# Reading a nanobody interface: substitutions against a DUF4258 protein

The starting design is a 124-residue nanobody, modelled against a DUF4258 domain-containing protein from Phycisphaerae.

Target, possibly one domain of the protein: MRGMDAKARRALRTIRGCVRSERYIVLPHFTQQMDRRGLFWPDVLAVLDDPAEVKAQGFDRFSRRKWILTGTAADGLGVEIVCVLDVDERGEVTVFITIY

Starting nanobody: EVQLVESGGGLVRAGGSLRLSCAASLRPSPSVIVIAGWFRQDPGKEREFVAAIIWDQSFKSYPDSVKGRFTISKDNARNAVYLQMNNLKPEDTAVYYCAVEPDGGNPPNDDGYWGQGTQVTVSS

A model of the two together, with the target as the first chain:
């Protein structure tokens, strides 16, 4: 079992915090992919609560650090959540880009 | 299909201001902008992100190099995006490109998502 490094732990805490405080944005493509996979928001929450892996994956088109959270949906199938962390004047925001 | 037309560039002295405009034409109609942004590039260098706005939430983001000096904004009715550039510096000299990601967006490496650019030159 590979332990999560300090940057990944901070990112996960930030993402969880953003979700709890409703400081997140879900892009239309993310919703579309959830519909295609038969996934619902509780499946996203399950992955955030106990991800198998959290890793940085380069940058998006707007130079924001991408994070991949890998976990399991309620039906046991593997799920990858792609999001970015951004900051405005009020603090951190998580933008959910896509889900596989 | 996306067509983008930038305007508002020019020559300005350091400390001055410029306002860039970008009109987006999206097809098929009606189409929805998801994210809009501005990039800049000098010849021989990599493209540099300058500003972005997530359309529906009006969430704005900037790199440290322009934060506090540049402001992105939008006009829903015109499908237009703007960049107000204040306190300009010689290092802001570049060709500025508008970019738009419509609903059902394409990969980030597709050059068809930005216009032909507008030159900004800041003299010392």
């Amino acid at each position: 079992m590979r332990g999560m490094d300090a940057k990944a732990r901070r990112a996960l805490r930030t993402i969880r915090g953003c979700v709890r405080s409703e400081r997140y944005i879900v892009l239309p493509h993310f919703t579309q992919q959830m519909d295609r996979r038969g996934l619902f928001w509780p499946d996203v929450l399950a992955v955030l609560d106990d991800p198998a892996e959290v890793k940085a994956q380069g940058f998006d088109r707007f130079s924001r650090r991408k994070w991949i959270l890998t976990g399991t949906a309620a039906d046991g199938l593997g799920v990858e959540i792609v999001c970015v962390l951004d900051v405005d004047e009020r603090g951190e925001v998580t933008v959910f880009i896509t889900i596989y | 299909e996306v067509q983008l037309v930038e305007s508002g560039g020019g020559l300005v002295r350091a400390g001055g201001s410029l306002r860039l405009s970008c009109a987006a034409s999206l097809r098929p109609s009606p189409s929805v902008i998801v994210i809009a942004g501005w990039f800049r590039q000098d010849p021989g260098k990599e493209r540099e992100f300058v500003a972005a706005i997530i359309w529906d939430q009006s969430f704005k983001s900037y790199p440290d190099s322009v934060k506090g000096r540049f402001t992105i904004s939008k006009d829903n009715a015109r499908n237009a995006v703007y960049l107000q550039m204040n306190n300009l510096k010689p290092e802001d000299t570049a060709v500025y490109y508008c970019a738009v990601e419509p609903d059902g967006g394409n990969p980030p490496n597709d050059d068809g998502y930005w216009g032909q650019g507008t030159q900004v030159t800041v003299s010392s």

Residues are numbered sequentially along each chain, not by an antibody scheme. The nanobody's CDR2 lies across the target's strands, with Ile54, Gln57 and Phe59 around target Ile25 and Ser61 hydrogen-bonded to target Asp86. Its Ile35, Phe39, Phe49 and Ala52 surround Phe62 in a target loop, while its Val34 and Asp103 reach the target's helical Pro28 and Gln32.

All structures and binding outcomes here are computer predictions, not measurements. Each design is built on and compared with the working design, the best so far, which changes only when something beats it.

## Design 1: F59Y + V100P

Binder Phe59 rests on target Ile25, Asp86, Asp88 and Val93, and CDR3's Val100 grazes target Arg61. Would F59Y + V100P impair recognition?

Prediction: Yes, severely.

The model finds no reliable docking arrangement. The added hydroxyl may fit poorly, or proline may distort the base of CDR3.

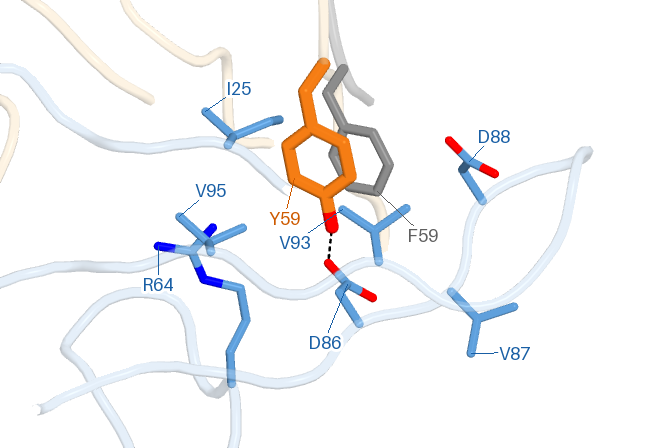
F59Y near target Ile25, Asp86, Asp88 and Val93, with the old side chain gray, the new one orange and target residues blue. Throughout, dashed lines are the polar contacts of just the one model drawn; the text goes by what most predictions agree on, which may be fewer bonds.

## Design 2: E101S + P108Y

In CDR3, Glu101 lightly touches target Arg61 and Phe62, while Pro108 has no lasting contact. What is the expected outcome of E101S + P108Y?

Prediction: Probably greatly diminished binding.

The binder's placement becomes uncertain. Possible causes are losing an acid near the arginine and losing a proline that shapes the loop.

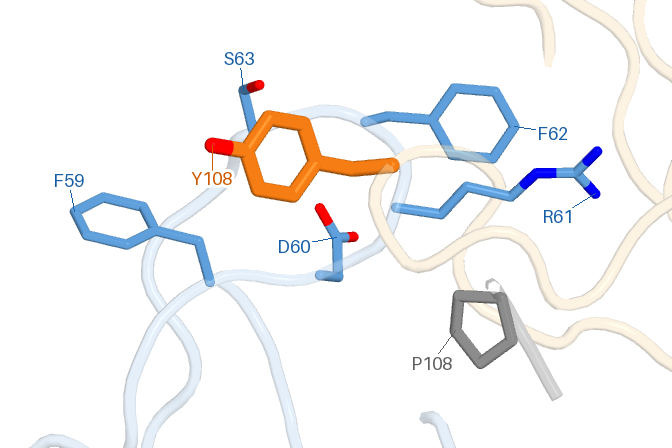
P108Y, overlaid on the earlier pose, near target Asp60, Arg61 and Phe62.

## Design 3: F59Y + A99G

Binder Phe59 covers the patch around target Ile25, and Ala99 just reaches target Arg61. Does the F59Y + A99G variant hold on more tightly?

Prediction: Seemingly not; its grip loosens sharply.

No dependable pose emerges. The recurrence casts suspicion on Tyr59, though glycine could also loosen the base of CDR3.

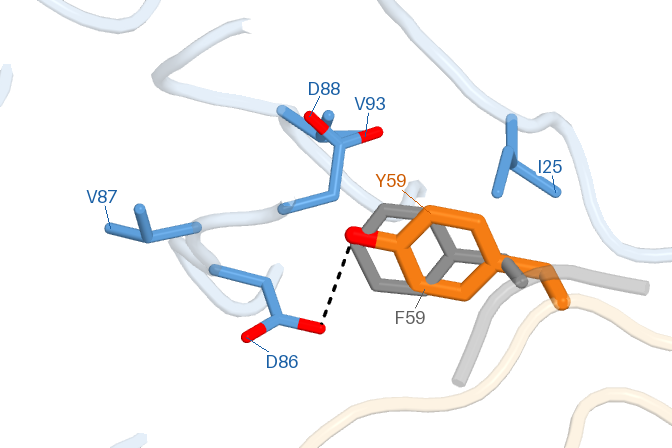
F59Y beside target Ile25, Asp86, Asp88 and Val93.

## Design 4: V100I + D103Y

Binder Val100 skims target Arg61, and Asp103 hydrogen-bonds to target Gln32. Weaker or stronger with V100I + D103Y?

Prediction: Much weaker.

The model cannot settle on a complex. Both side chains grow, so crowding is plausible, and tyrosine may not reproduce the aspartate's bond.

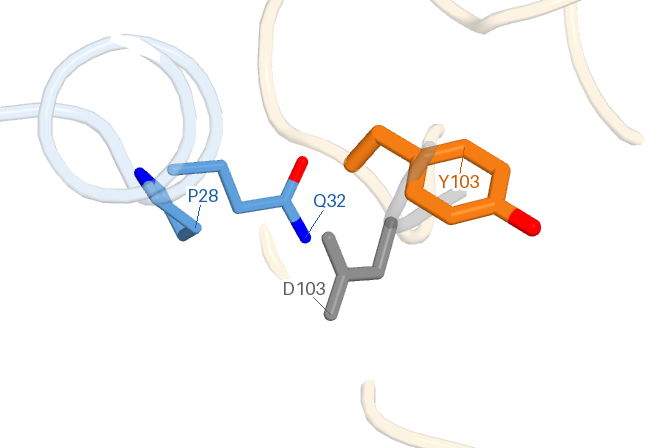
D103Y near target Pro28 and Gln32.

## Design 5: A36M + G105Y

CDR1's Ala36 brushes target Phe62, and CDR3's Gly105 makes no steady contact. Would A36M + G105Y impair recognition?

Prediction: No; recognition would improve.

Tyr105 lies against target His29, while Met36 has no persistent target contact. Binder Glu101 now presses against target Arg61 and Phe62, and Asn106 against Arg61, although Asp103 loses its bond to Gln32. The new ring contact and closer CDR3 fit may explain the gain, but Met36 could contribute indirectly. This becomes the working design.

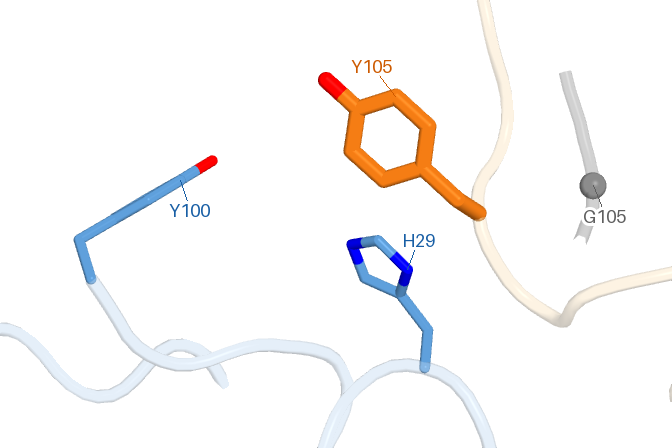
G105Y near target His29 and Tyr100, with the old binder overlaid on the new pose.

## Design 6: A52W + Q57Y

In CDR2, Ala52 touches target Phe62 and Gln57 touches target Ile25. What should we expect from A52W + Q57Y?

Prediction: Probably diminished binding.

Both contacts survive, and Trp52 also reaches target Arg64. The contacts do not explain the decline.

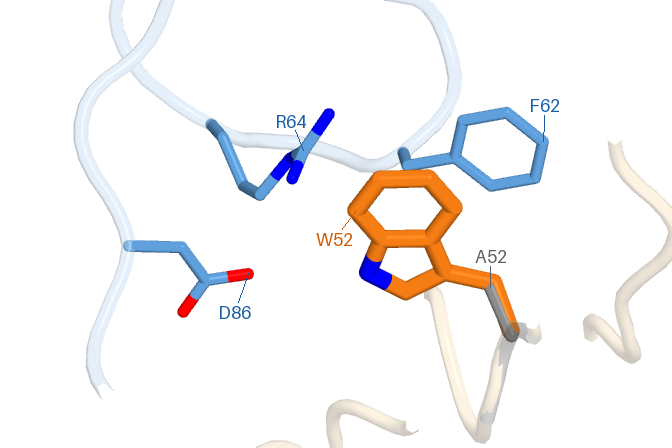
A52W near target Phe62, Arg64 and Asp86.

## Design 7: Q57R + F59R

Binder Gln57 and Phe59 share target Ile25, and Phe59 also meets Asp86, Asp88 and Val93. Does Q57R + F59R tighten the hold?

Prediction: Seemingly not; the hold is far looser.

No convincing pose is found. Nearby acids make arginine look attractive, but it may cover the nonpolar part of this patch poorly.

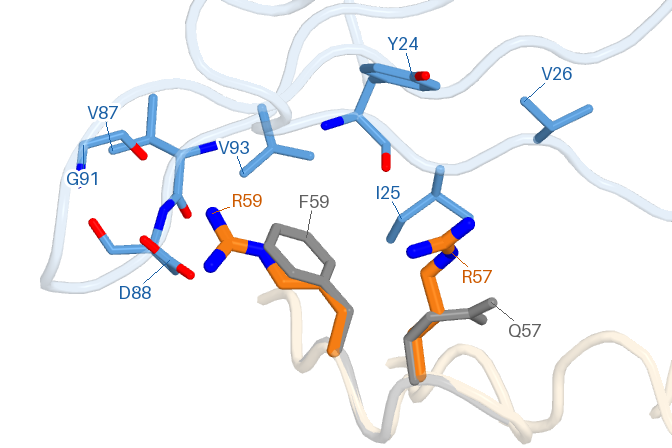
F59R and Q57R, overlaid on the earlier pose, near target Ile25, Asp88 and Val93.

## Design 8: F59L + D103E

Binder Phe59 spans the target's strands from Ile25 to Val93, and Asp103 now only grazes target His29. Weaker or stronger with F59L + D103E?

Prediction: Far weaker.

Leu59 keeps the other contacts but misses Val93, and Glu103 skims target Pro28 and Gln32. Binder Tyr105 trades His29 for a hydrogen bond to target Arg61, Pro107 moves against His29, and Asn106 leaves Arg61. Either the smaller side chain at 59 or the rearranged CDR3 could be responsible.

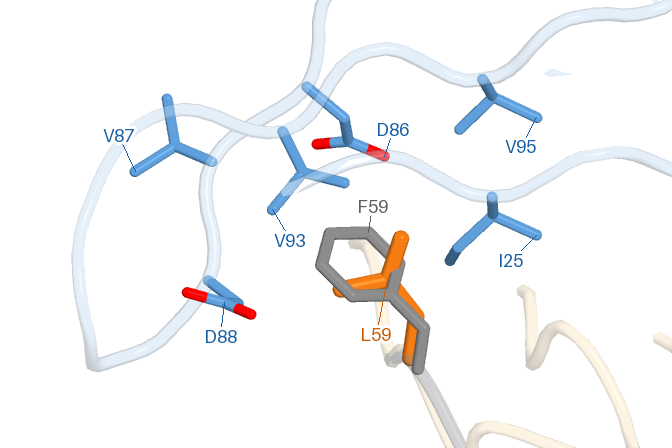
F59L near target Ile25, Asp86, Asp88 and Val93.

## Design 9: I54A + E101T

Binder Ile54 nestles against target Ile25 and Val95, while Glu101 touches target Phe62 and forms a salt bridge with Arg61. Would I54A + E101T impair recognition?

Prediction: Yes, greatly.

The docking becomes unreliable. Alanine probably leaves a hydrophobic gap, and threonine cannot supply the charge for the salt bridge.

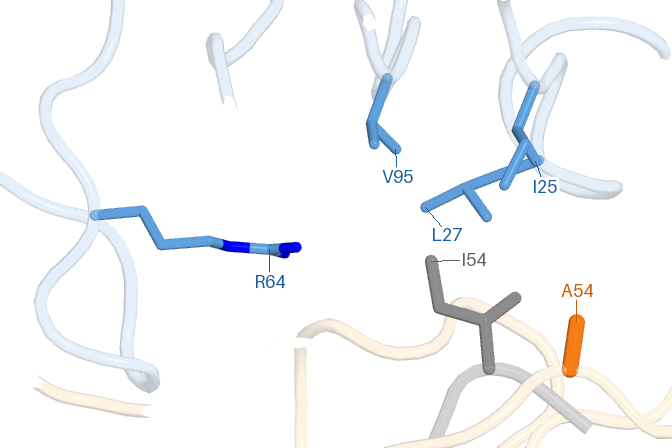
I54A near target Ile25, Leu27 and Val95.

## Design 10: Q57D + N106D

Binder Gln57 leans on target Ile25, and Asn106 on target Arg61. What is the expected outcome of Q57D + N106D?

Prediction: Probably much poorer binding.

The model gives no trustworthy placement. An acid near Arg61 sounds helpful, but both new charges may be costly to shield from water, especially beside nonpolar Ile25.

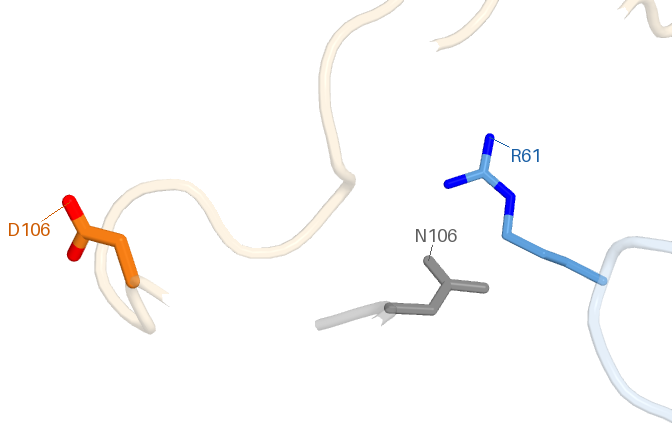
N106D, overlaid on the earlier pose, beside target Arg61.

## Design 11: I54W + N106D

Binder Ile54 sits against target Ile25 and Val95, and Asn106 against target Arg61. Does the I54W + N106D variant grip more tightly?

Prediction: Seemingly not; it grips far less well.

Its position is again unresolved. Tryptophan may be too bulky here, though Asp106 is equally suspect.

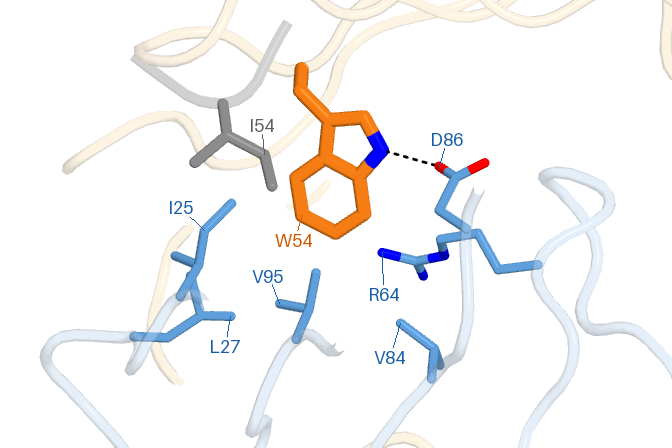
I54W near target Ile25, Leu27, Arg64 and Val95.

## Design 12: F59K + N106Q

Binder Phe59 covers target Ile25 and Val93 beside Asp86 and Asp88, while Asn106 meets target Arg61. Weaker or stronger with F59K + N106Q?

Prediction: Weaker by a wide margin.

No credible complex results. As with arginine, a positive charge may be a poor exchange for the flat ring, although Gln106 clouds the comparison.

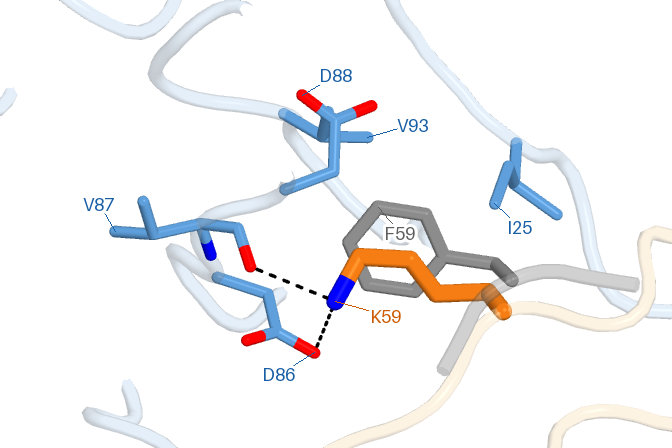
F59K near target Ile25, Asp86, Asp88 and Val93.

## Design 13: V34I + N106Q

CDR1's Val34 contacts target Pro28, and CDR3's Asn106 contacts target Arg61. Would the conservative pair V34I + N106Q impair recognition?

Prediction: Yes, and heavily.

Ile34 keeps Pro28, but Gln106 has no stable partner. Binder Glu101 also loses target Phe62, and Trp114 loses Arg61, suggesting that small additions can unsettle the fit around this target loop.

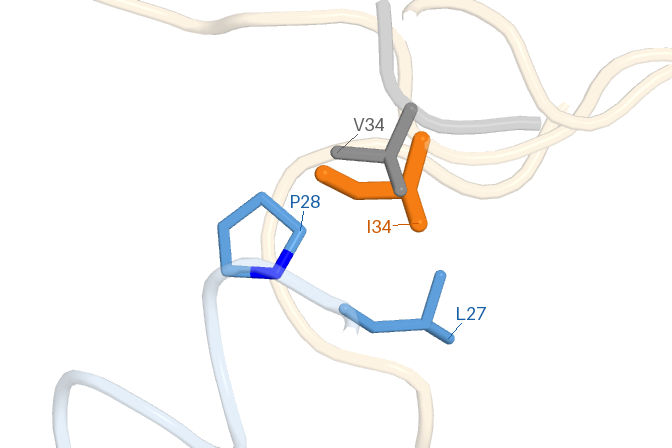
V34I beside target Leu27 and Pro28.

## Design 14: I35R + G112L

CDR1's Ile35 lies against target Phe62, and CDR3's Gly112 has no regular contact. What should we expect from I35R + G112L?

Prediction: Probably greatly improved binding.

The pose shifts. Arg35 contacts target Leu27 and Phe62 and forms a salt bridge with Asp60, while Leu112 covers target Arg61 and Phe62. Binder Phe49 gains target Arg64, Asp103 regains its bond to Gln32, and Asp110 makes a backbone hydrogen bond with Arg61. Binder Phe39, Asn106 and Trp114 let go of Arg61.

Arginine plausibly fits because its long stem preserves nonpolar contact while its tip finds an acid, and leucine adds surface where glycine offers little. Neither is tested alone. Both carry forward into the new working design.

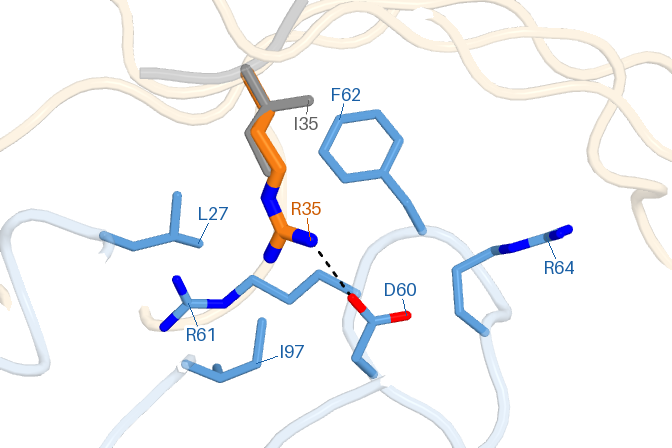
I35R near target Leu27, Asp60 and Phe62.

## Design 15: F59W + D110E

Binder Phe59 still occupies the patch around target Ile25, and Asp110 holds target Arg61 by a salt bridge and a backbone hydrogen bond. Does F59W + D110E tighten the hold?

Prediction: Seemingly not; it slackens greatly.

Trp59 keeps the patch and hydrogen-bonds to target Asp88, and Asn106 reaches target His29. Glu110, however, only brushes Arg61. Its extra length may spoil the pairing despite the unchanged charge, though tryptophan could share the blame.

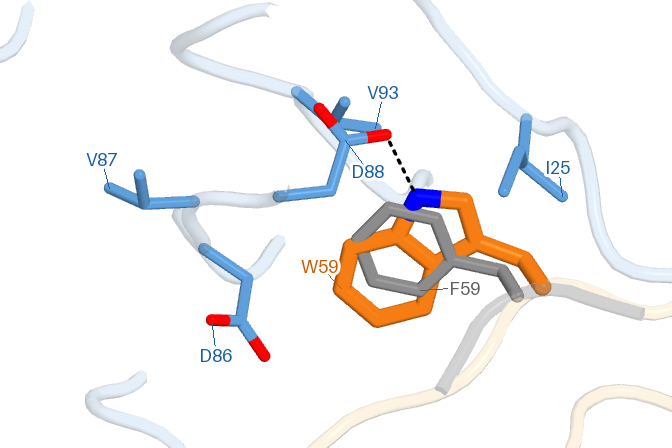
F59W near target Ile25, Asp86, Asp88 and Val93.

## Design 16: I54Y + D103N

Binder Ile54 now touches target Ile25, Leu27 and Val95, and Asp103 bonds to target Gln32. Weaker or stronger with I54Y + D103N?

Prediction: Much weaker.

Tyr54 retains those contacts and hydrogen-bonds to target Arg64 and Asp86. Asn103 keeps Gln32, touches target Pro28 and His29, and bonds to the His29 backbone, while Phe59 gains target Val87. However, Arg35 loses Leu27 and Asp110 loses its backbone bond with Arg61. These losses may matter, but the contacts hardly explain so large a drop.

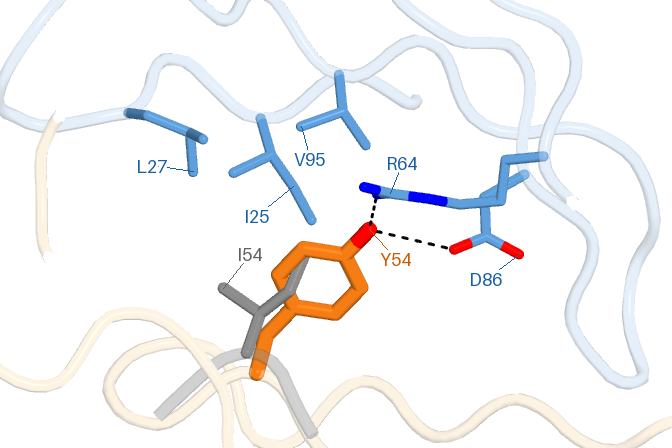
I54Y near target Ile25, Leu27, Arg64, Asp86 and Val95.

## Design 17: G104A + L112I

Binder Gly104 has no steady contact, and Leu112 lies over target Arg61 and Phe62. Would G104A + L112I impair recognition?

Prediction: Yes, it would.

Ile112 keeps both partners, and Ala104 grazes target Gln32. The contacts reveal no clear cause; altered branching or reduced loop flexibility may be involved.

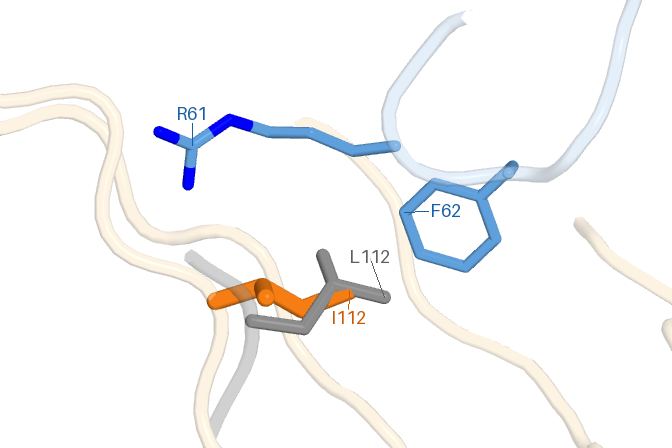
L112I beside target Arg61 and Phe62.

## What the target wants

The best overall is design 14, carrying I35R + A36M + G105Y + G112L. It has a confidently modelled interface and is predicted to bind far better than the start.

Final nanobody: EVQLVESGGGLVRAGGSLRLSCAASLRPSPSVIVRMGWFRQDPGKEREFVAAIIWDQSFKSYPDSVKGRFTISKDNARNAVYLQMNNLKPEDTAVYYCAVEPDGYNPPNDDLYWGQGTQVTVSS

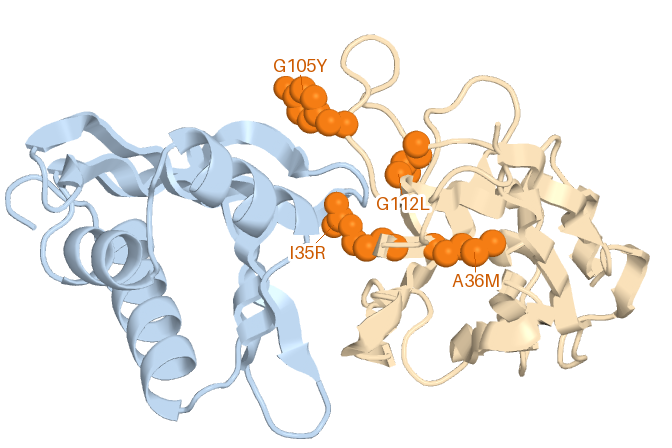
The final complex, with the target pale blue, the binder pale orange and side chains that differ from the start as orange spheres.

The predictions favor enclosing target Phe62 with nonpolar surface from binder Phe39, Phe49, Ala52, Leu112 and the stem of Arg35. Around it, they favor matched charges: binder Arg35 for target Asp60, and binder Glu101 and Asp110 for target Arg61.

On the target's strands around Ile25, Val93 and Val95, they favor keeping binder Ile54 and Phe59, flanked by Gln57 and by Ser61 bonding to target Asp86. At the helix, binder Val34 supplies a small nonpolar contact for target Pro28, and Asp103 a hydrogen bond for Gln32.

The predictions argue against charge at binder positions 57 and 59, resizing 54 or 59, and lengthening 106 or 110. Because substitutions always come in pairs, these warnings about single positions remain inferences. Extra contacts and conservative swaps are no guarantee of better predicted binding.